Interviewer: The target is a VOC domain-containing protein, possibly just one domain of it, and the binder is a nanobody.

The target sequence: MIKGFGGIFWRTRNLEAIKKWYSDVLQVEIEDWNGTVIKPQAGNETIFSFFSENDSYFPTEQQVMLNFQVYNLDETIKHLEQIGVPLAKKKESSEFGQFIWIEDPEGRLIELWEK

The starting nanobody: QVQLQESGGGLVQAGGSLRLSCAASGSISSSHYMGWYRQAPGKEREFVAGITKRGRTFYADSVKGRFTISRDNAKNTVYLQMNSLKPEDTAVYYCAVITNFHFPAPRKLTEDDIYWGQGTQVTVSS

Folding the sequences together gives this model.
Amino acid sequence: MIKGFGGIFWRTRNLEAIKKWYSDVLQVEIEDWNGTVIKPQAGNETIFSFFSENDSYFPTEQQVMLNFQVYNLDETIKHLEQIGVPLAKKKESSEFGQFIWIEDPEGRLIELWEK
Amino acid sequence: QVQLQESGGGLVQAGGSLRLSCAASGSISSSHYMGWYRQAPGKEREFVAGITKRGRTFYADSVKGRFTISRDNAKNTVYLQMNSLKPEDTAVYYCAVITNFHFPAPRKLTEDDIYWGQGTQVTVSS
């Protein structure tokens, strides 16, 4: 029945600021229609999962946390430093890879993951 | 309450094999992730292998190709087949059940999220 994810759509209080921030961070062009097409690459899986409402893995007032899979987390960290985006938490490593977190201009926690 | 019964540890020569078992019992009906960790003297406890309820497996790099994890969901039992054992595999091996598991989240587990077995000694002699 389900072929896969077709899109994620968020509201923003400032389109120009959010488009620039995500363009700079993700190194993609956010186009005139206020979005971009991200094509899945080999080895990319999309996780659809639920946390209990009181689980503090990400802020309890935040309903959705995006996880972007990256090719090289160390290079991503260097890029974030160059554009002045601080990490929200210390880098974590586990049997599932390496992870960092950043906060967008509107307070959304975003997870970046190298598998 | 969750109870973990480990078995199968012992003394074995390098190159040998052992099979560990861990049966989980008690009130845990949503046990979705079971695994094995080990702790050598003077070292931190480290991940060895894990398996989800649906059979997705994970291995530490140091044991890939030598160890195989499997589970029997009807018995709530996890097994670790350890082949080609090396002296550096010597450790106390702990079974764990993780009840608040969210792949791939690298969360620090609290005492409420994880249940440990008592441990079984594996000693690999040269």

What is the site like?

Designer: It is an aromatic patch of strands and loops, including target Y57, F96, F99, W101 and W113, bordered by acidic E45, D55 and E95. The nanobody reaches it mainly through CDR3. Numbering runs sequentially along each chain, without an antibody scheme. All structures and binding outcomes here come from computation, not measurement.

Interviewer: Before I put F101→Y and F103→I in the binder's CDR3 on the order sheet, do they hurt binding?

Designer: Yes, predicted binding suffers badly. In the starting design, binder F101 rests against target F96, and F103 nestles among target I47, F96 and W113. The variant has no reliable placement. Losing the ring at 103 may leave a gap, though the added hydroxyl at 101 could also matter.

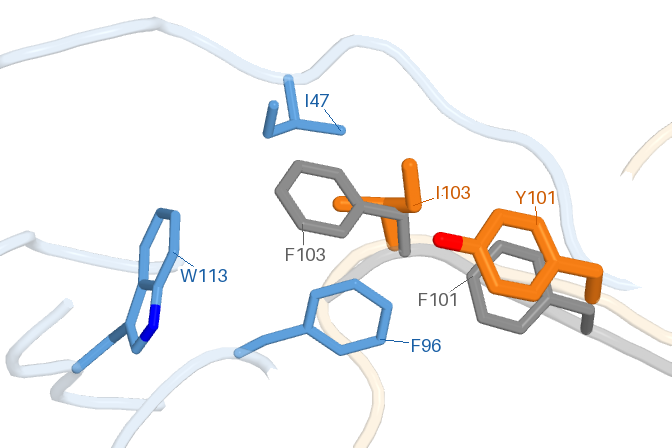
F103→I and F101→Y near target I47, F96 and W113, with old side chains gray, new ones orange and target residues blue. Dashes in these pictures mark polar contacts in a single prediction; a bond that most other predictions lack is treated as absent in the text.

Interviewer: Suppose someone swaps in R56→S in CDR2, with F103→P. Is that an upgrade?

Designer: No, a large predicted downgrade, with no dependable pose. Binder R56 forms a salt bridge with target E45, although it also lies near positively charged target K115. Serine gives up that charge pairing, while proline removes the aromatic ring at 103 and constrains the backbone. Either could be responsible.

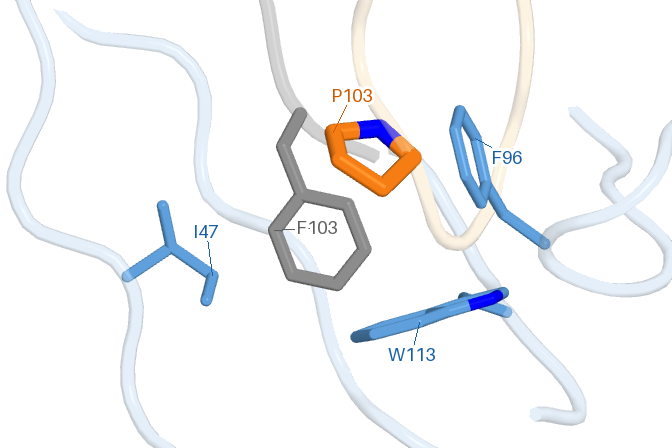
F103→P, laid onto the earlier design's pose, beside target I47, F96 and W113.

Interviewer: Tell me what F58→V, N100→Y and F101→L do to affinity.

Designer: They lower predicted affinity sharply. Binder F58, in CDR2, and F101 both touch target F96, while N100 hydrogen-bonds to target D55. The variant's placement is uncertain, plausibly because it shrinks both partners of F96 and puts a bulky ring where a small amide fits.

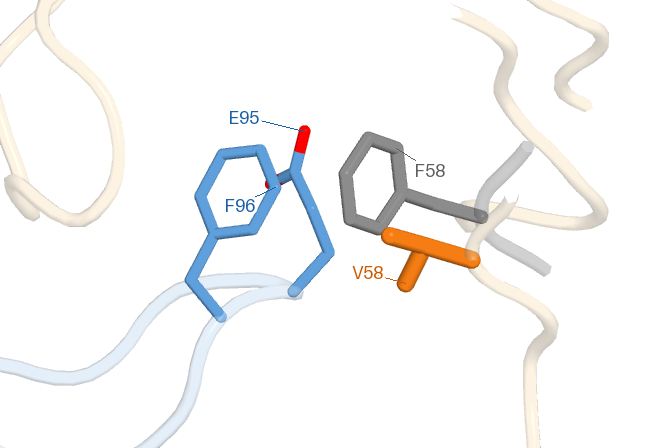
F58→V beside target E95 and F96.

Interviewer: Tell me plainly whether F103→Y with P104→V helps or harms.

Designer: It harms predicted binding greatly. Next to F103, binder P104 lies against target F96, F99 and W113. Tyrosine keeps a ring at 103, while valine removes proline's backbone constraint and may reshape the loop. With no trustworthy pose, this variant cannot separate the two effects.

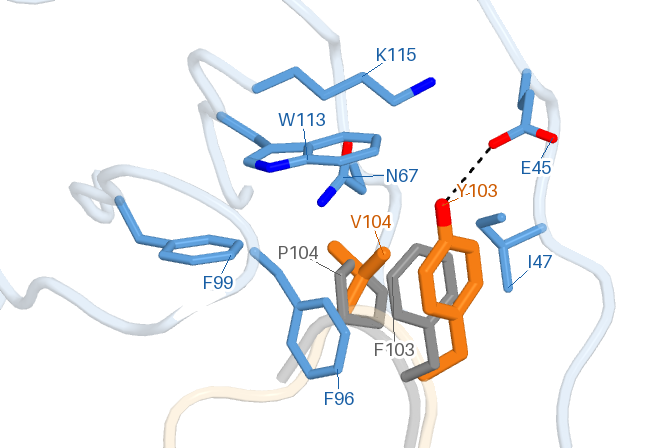
P104→V and F103→Y among target E45, I47, F96, F99 and W113.

Interviewer: Before I order R56→S, F58→V and P104→I, do they hurt?

Designer: Yes, severely, in the prediction. They alter the binder's salt bridge to target E45, a ring touching target F96, and the proline in the aromatic patch. No convincing complex emerges. Isoleucine is hydrophobic too, but may not reproduce proline's compact turn.

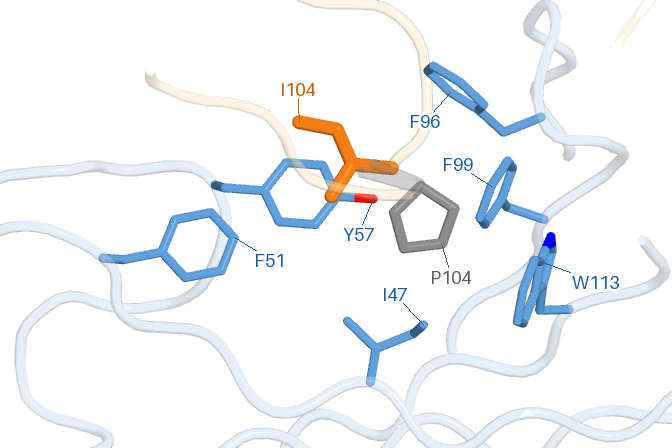
P104→I near target I47, F96, F99 and W113.

Interviewer: Suppose I swap in K53→R in CDR2 and E111→D in CDR3. An upgrade?

Designer: No, more of a wash in the model. Neither binder position keeps in touch with the target, before or after, and both substitutions preserve charge, which probably explains it. The starting design remains the current lead.

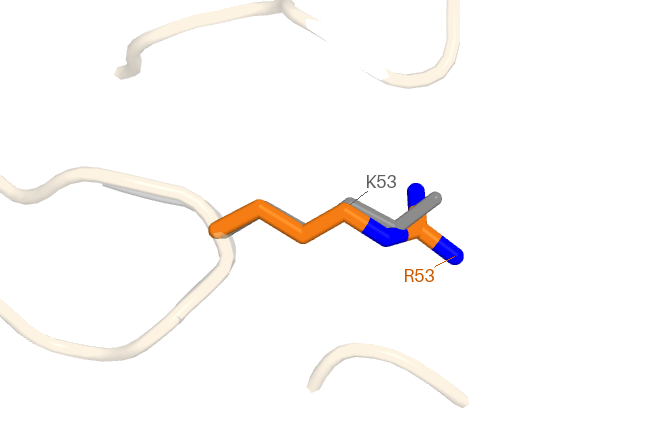
K53→R, with no target residue close enough to be drawn.

Interviewer: What do F103→H and A105→T do to affinity?

Designer: They lower it in the prediction, and the pose becomes unreliable. Histidine is smaller and more polar than phenylalanine, so it may suit target I47, F96 and W113 less well. Binder A105 sits against target Y57, where a branched threonine could be crowded.

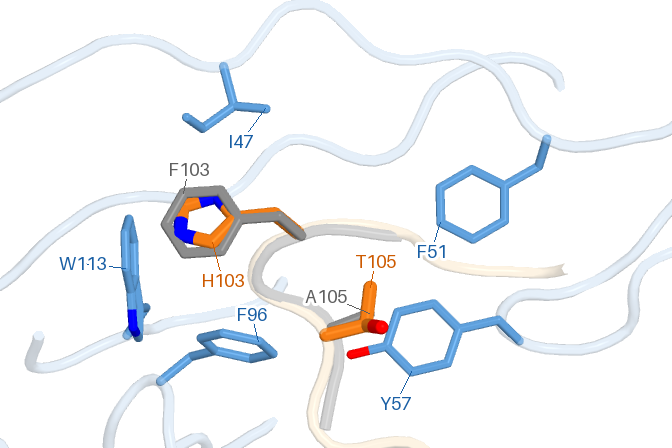
F103→H and A105→T near target I47, Y57, F96 and W113.

Interviewer: Plainly, do F58→L, A105→I and R107→H help or harm?

Designer: They do great harm to predicted binding. Binder R107 pairs with target D55 and leans on target Y57, and histidine is shorter and mostly uncharged. The variant also adds bulk beside Y57 and removes a ring beside target F96. It finds no settled position, so I cannot divide the blame.

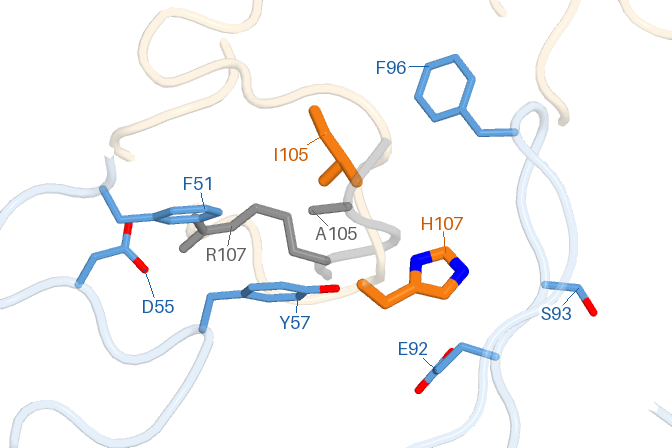
R107→H and A105→I, laid onto the earlier design's pose, near target F51, D55 and Y57.

Interviewer: If R56→A and N100→H go on the order sheet, does binding suffer?

Designer: Yes, predicted binding drops steeply, leaving no credible pose. Alanine cannot make the salt bridge to target E45, and histidine may miss asparagine's hydrogen bond to target D55. That suggests the polar border matters alongside the aromatic center.

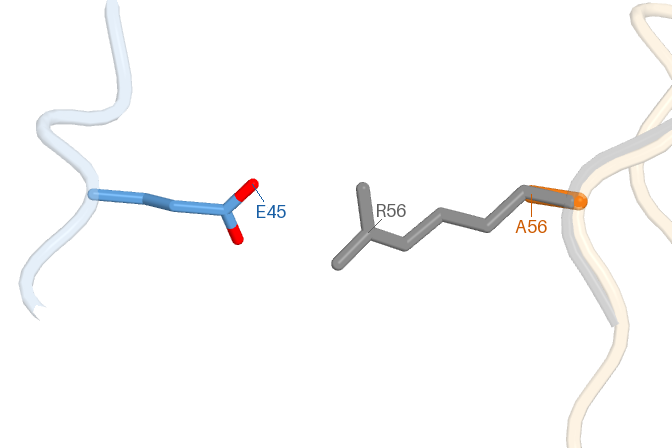
R56→A, laid onto the earlier design's pose, beside target E45.

Interviewer: Would P104→L with R107→V be an upgrade?

Designer: No, a major downgrade in modelled binding. Leucine replaces the compact proline against target F96, F99 and W113, and valine cannot pair with target D55. The placement is again uncertain. Replacing P104 keeps coinciding with large losses, though always alongside other substitutions.

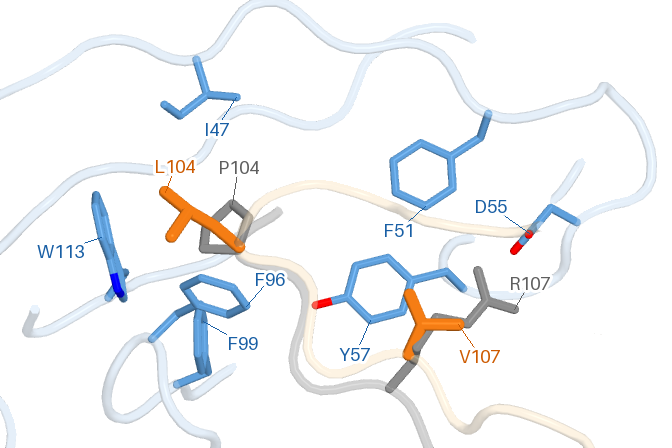
P104→L and R107→V near target D55, Y57, F96, F99 and W113.

Interviewer: Tell me what H32→N in CDR1, together with F103→Y, does to affinity.

Designer: It raises predicted affinity, and this variant becomes the current lead. Binder Y103 keeps the contacts with target I47, F96 and W113, and now also touches target E45 and hydrogen-bonds to it. A ring with a polar tip suits a hydrophobic hollow with an acidic edge. Position 32 makes no lasting contact either way, so tyrosine is the likelier cause, though it is not isolated. This also casts suspicion on P104→V in the earlier pairing with F103→Y.

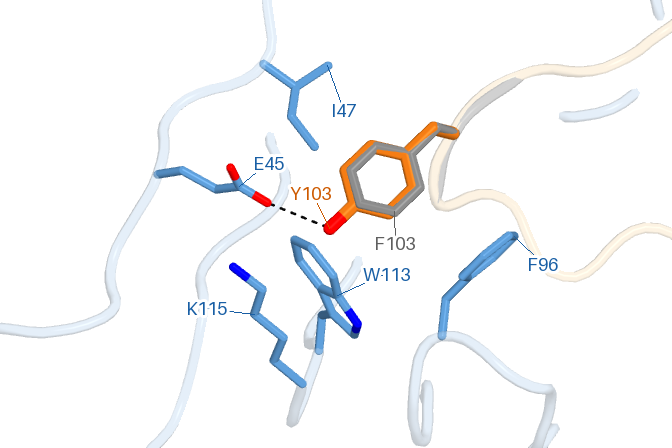
F103→Y among target E45, I47, F96, W113 and K115.

Interviewer: On that lead, do I98→D and D112→E in CDR3 help or harm?

Designer: They help predicted binding, and both carry forward into the current lead. Neither position holds a contact with the target, before or after. Elsewhere, binder Y33 in CDR1 gains a hydrogen bond to target E95 and contact with F96, while binder R107 loses its salt bridge to target D55. The loops may settle differently, but the contacts do not show why.

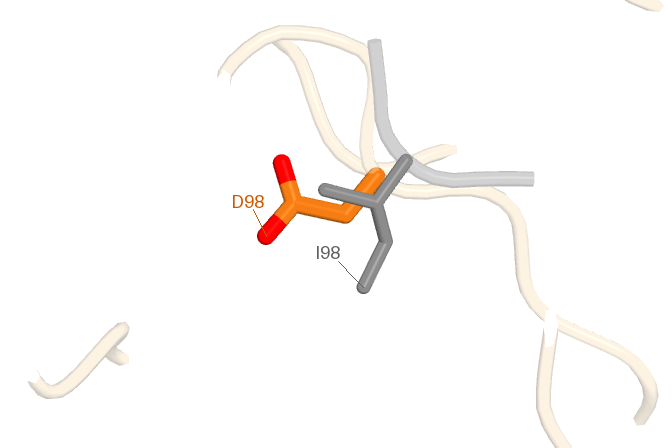
I98→D, with no target residue near enough to be drawn.

Interviewer: Before I order Y33→W and F58→E, do they hurt?

Designer: Yes, predicted binding suffers. Both new binder residues still touch target F96, but W33 lacks the hydrogen bond that tyrosine makes to target E95. Glutamate at 58 also brings a negative charge beside an aromatic ring and an acidic neighbor, which is probably unfavorable.

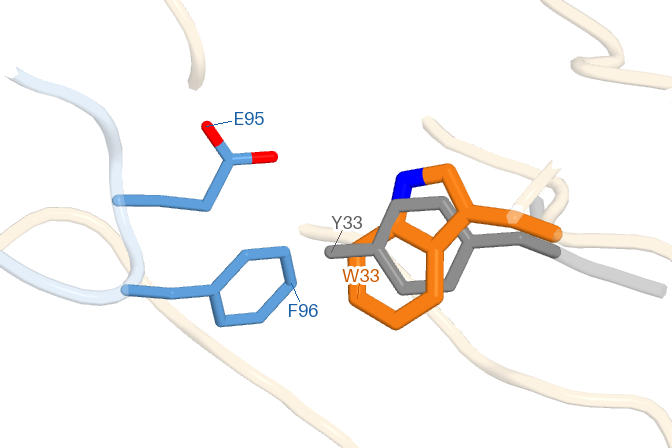
Y33→W beside target E95 and F96.

Interviewer: Suppose someone tries Y33→N with R56→V. Is that an upgrade?

Designer: No, a predicted downgrade. Binder N33 no longer reaches target E95 or F96, and V56 loses the salt bridge to target E45, although it also removes the like charge near target K115. Both replacements at 33 lose the bond to E95, suggesting that tyrosine's length and hydroxyl work together.

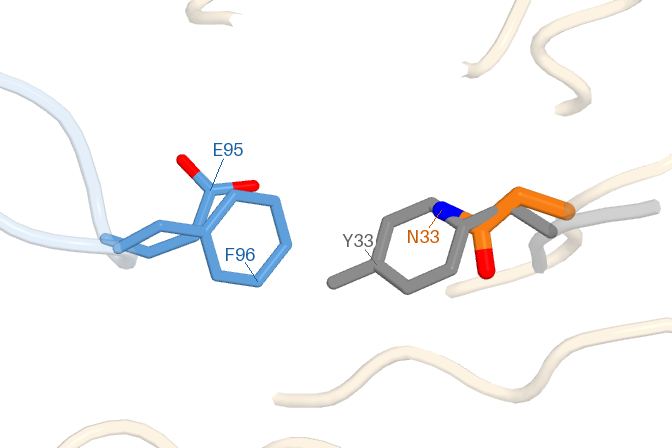
Y33→N near target E95 and F96.

Interviewer: What do Y103→F and P104→I do to affinity?

Designer: They lower computed affinity drastically, with no reliable pose. Phenylalanine gives up the hydrogen bond to target E45, and isoleucine replaces a proline now touching target I47, F96, F99 and W113. Since the starting design docks with F103, I suspect the proline's loss more.

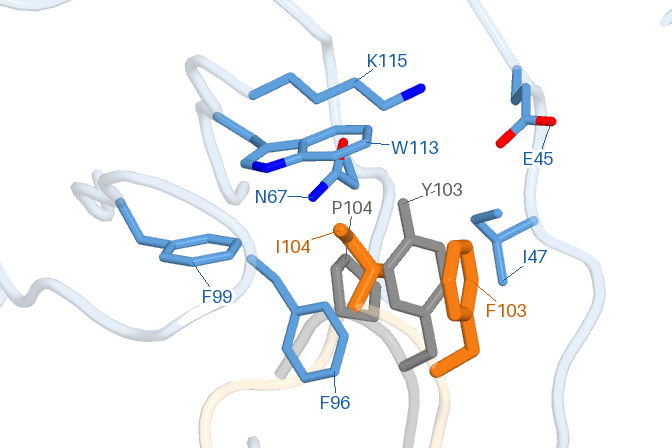
P104→I and Y103→F among target E45, I47, F96, F99 and W113.

Interviewer: Tell me plainly whether F58→I, P106→F and E111→D help or harm.

Designer: They help predicted binding, giving the new current lead. Binder P106 lies against target Y57, E92, F99 and W101. F106 keeps the last three, extends to target S93 and S94, and hydrogen-bonds to Y57 through its own backbone. The larger ring probably fills spare room, and leaving proline frees a backbone NH. Binder I58 keeps target F96 and adds E95, while position 111 stays off the interface. No single substitution can claim the gain.

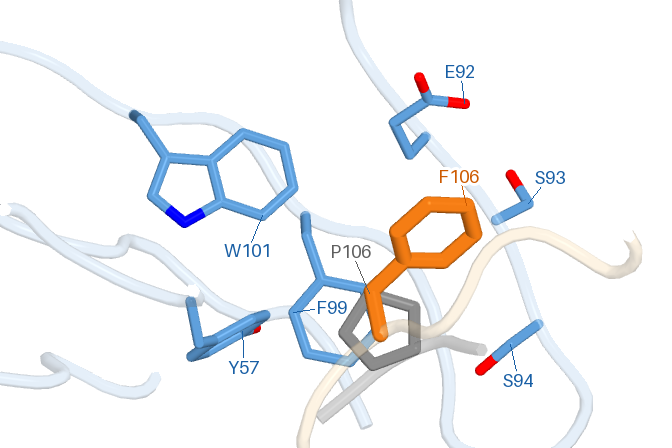
P106→F among target Y57, E92, S93, S94, F99 and W101.

Interviewer: Before N100→R, H102→L and F106→M go on the order sheet, do they hurt?

Designer: Yes, predicted binding falls heavily, and the placement becomes doubtful. Binder H102 hydrogen-bonds to the backbone of target F50 and touches F51, and leucine's side chain cannot make that bond. Arginine may be too long to replace N100 at target D55, despite its complementary charge. Methionine lacks the flat ring that F106 sets against target F99 and W101. Any of these could contribute.

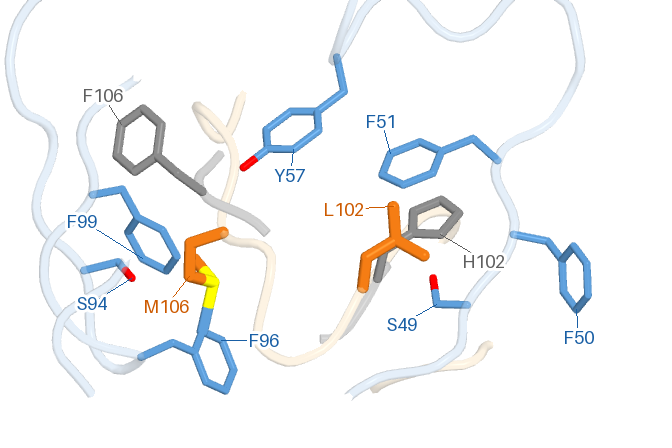
F106→M and H102→L near target F50, F51, Y57, S94 and F99.

Interviewer: Which design comes out best overall?

Designer: The one carrying H32→N, F58→I, I98→D, F103→Y, P106→F, E111→D and D112→E. Its predicted binding is far better than the start's, and its modelled interface is confident.

Its sequence: QVQLQESGGGLVQAGGSLRLSCAASGSISSSNYMGWYRQAPGKEREFVAGITKRGRTIYADSVKGRFTISRDNAKNTVYLQMNSLKPEDTAVYYCAVDTNFHYPAFRKLTDEDIYWGQGTQVTVSS

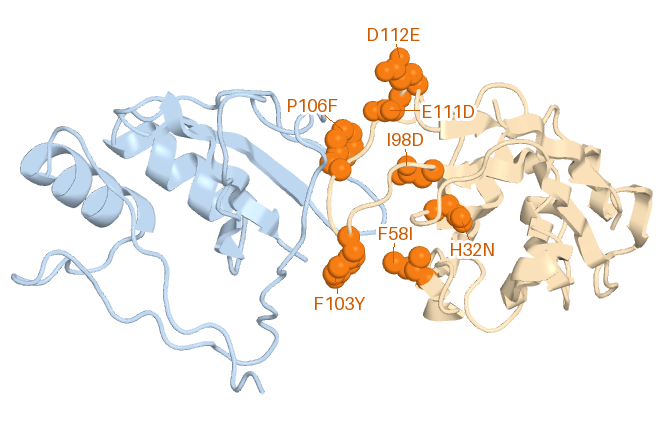
The whole final complex, with the target pale blue, the binder pale orange and side chains that differ from the start as orange spheres.

Interviewer: So what does this target want from a binder?

Designer: The predictions favor a CDR3 that fits the aromatic patch closely. That means tyrosine at binder 103, covering target I47, F96 and W113 while bonding to E45, then proline at 104, a small alanine at 105 against target Y57, and phenylalanine at 106 against target F99 and W101. Binder Y33, I58 and F101 surround target F96, with framework F47 beside target E95.

At the border, they favor well-placed hydrogen bonds: binder Y33 to target E95, N100 to target D55, and H102 to the target F50 backbone. The starting salt bridges from binder R56 and R107 are absent from the final model, although every variant replacing either arginine fares worse.

They disfavor losing P104, putting a nonaromatic or smaller ring at 103, adding bulk at 100 or 105, and placing an acid at 58. Because the substitutions always come in groups, those warnings are inferences about each position.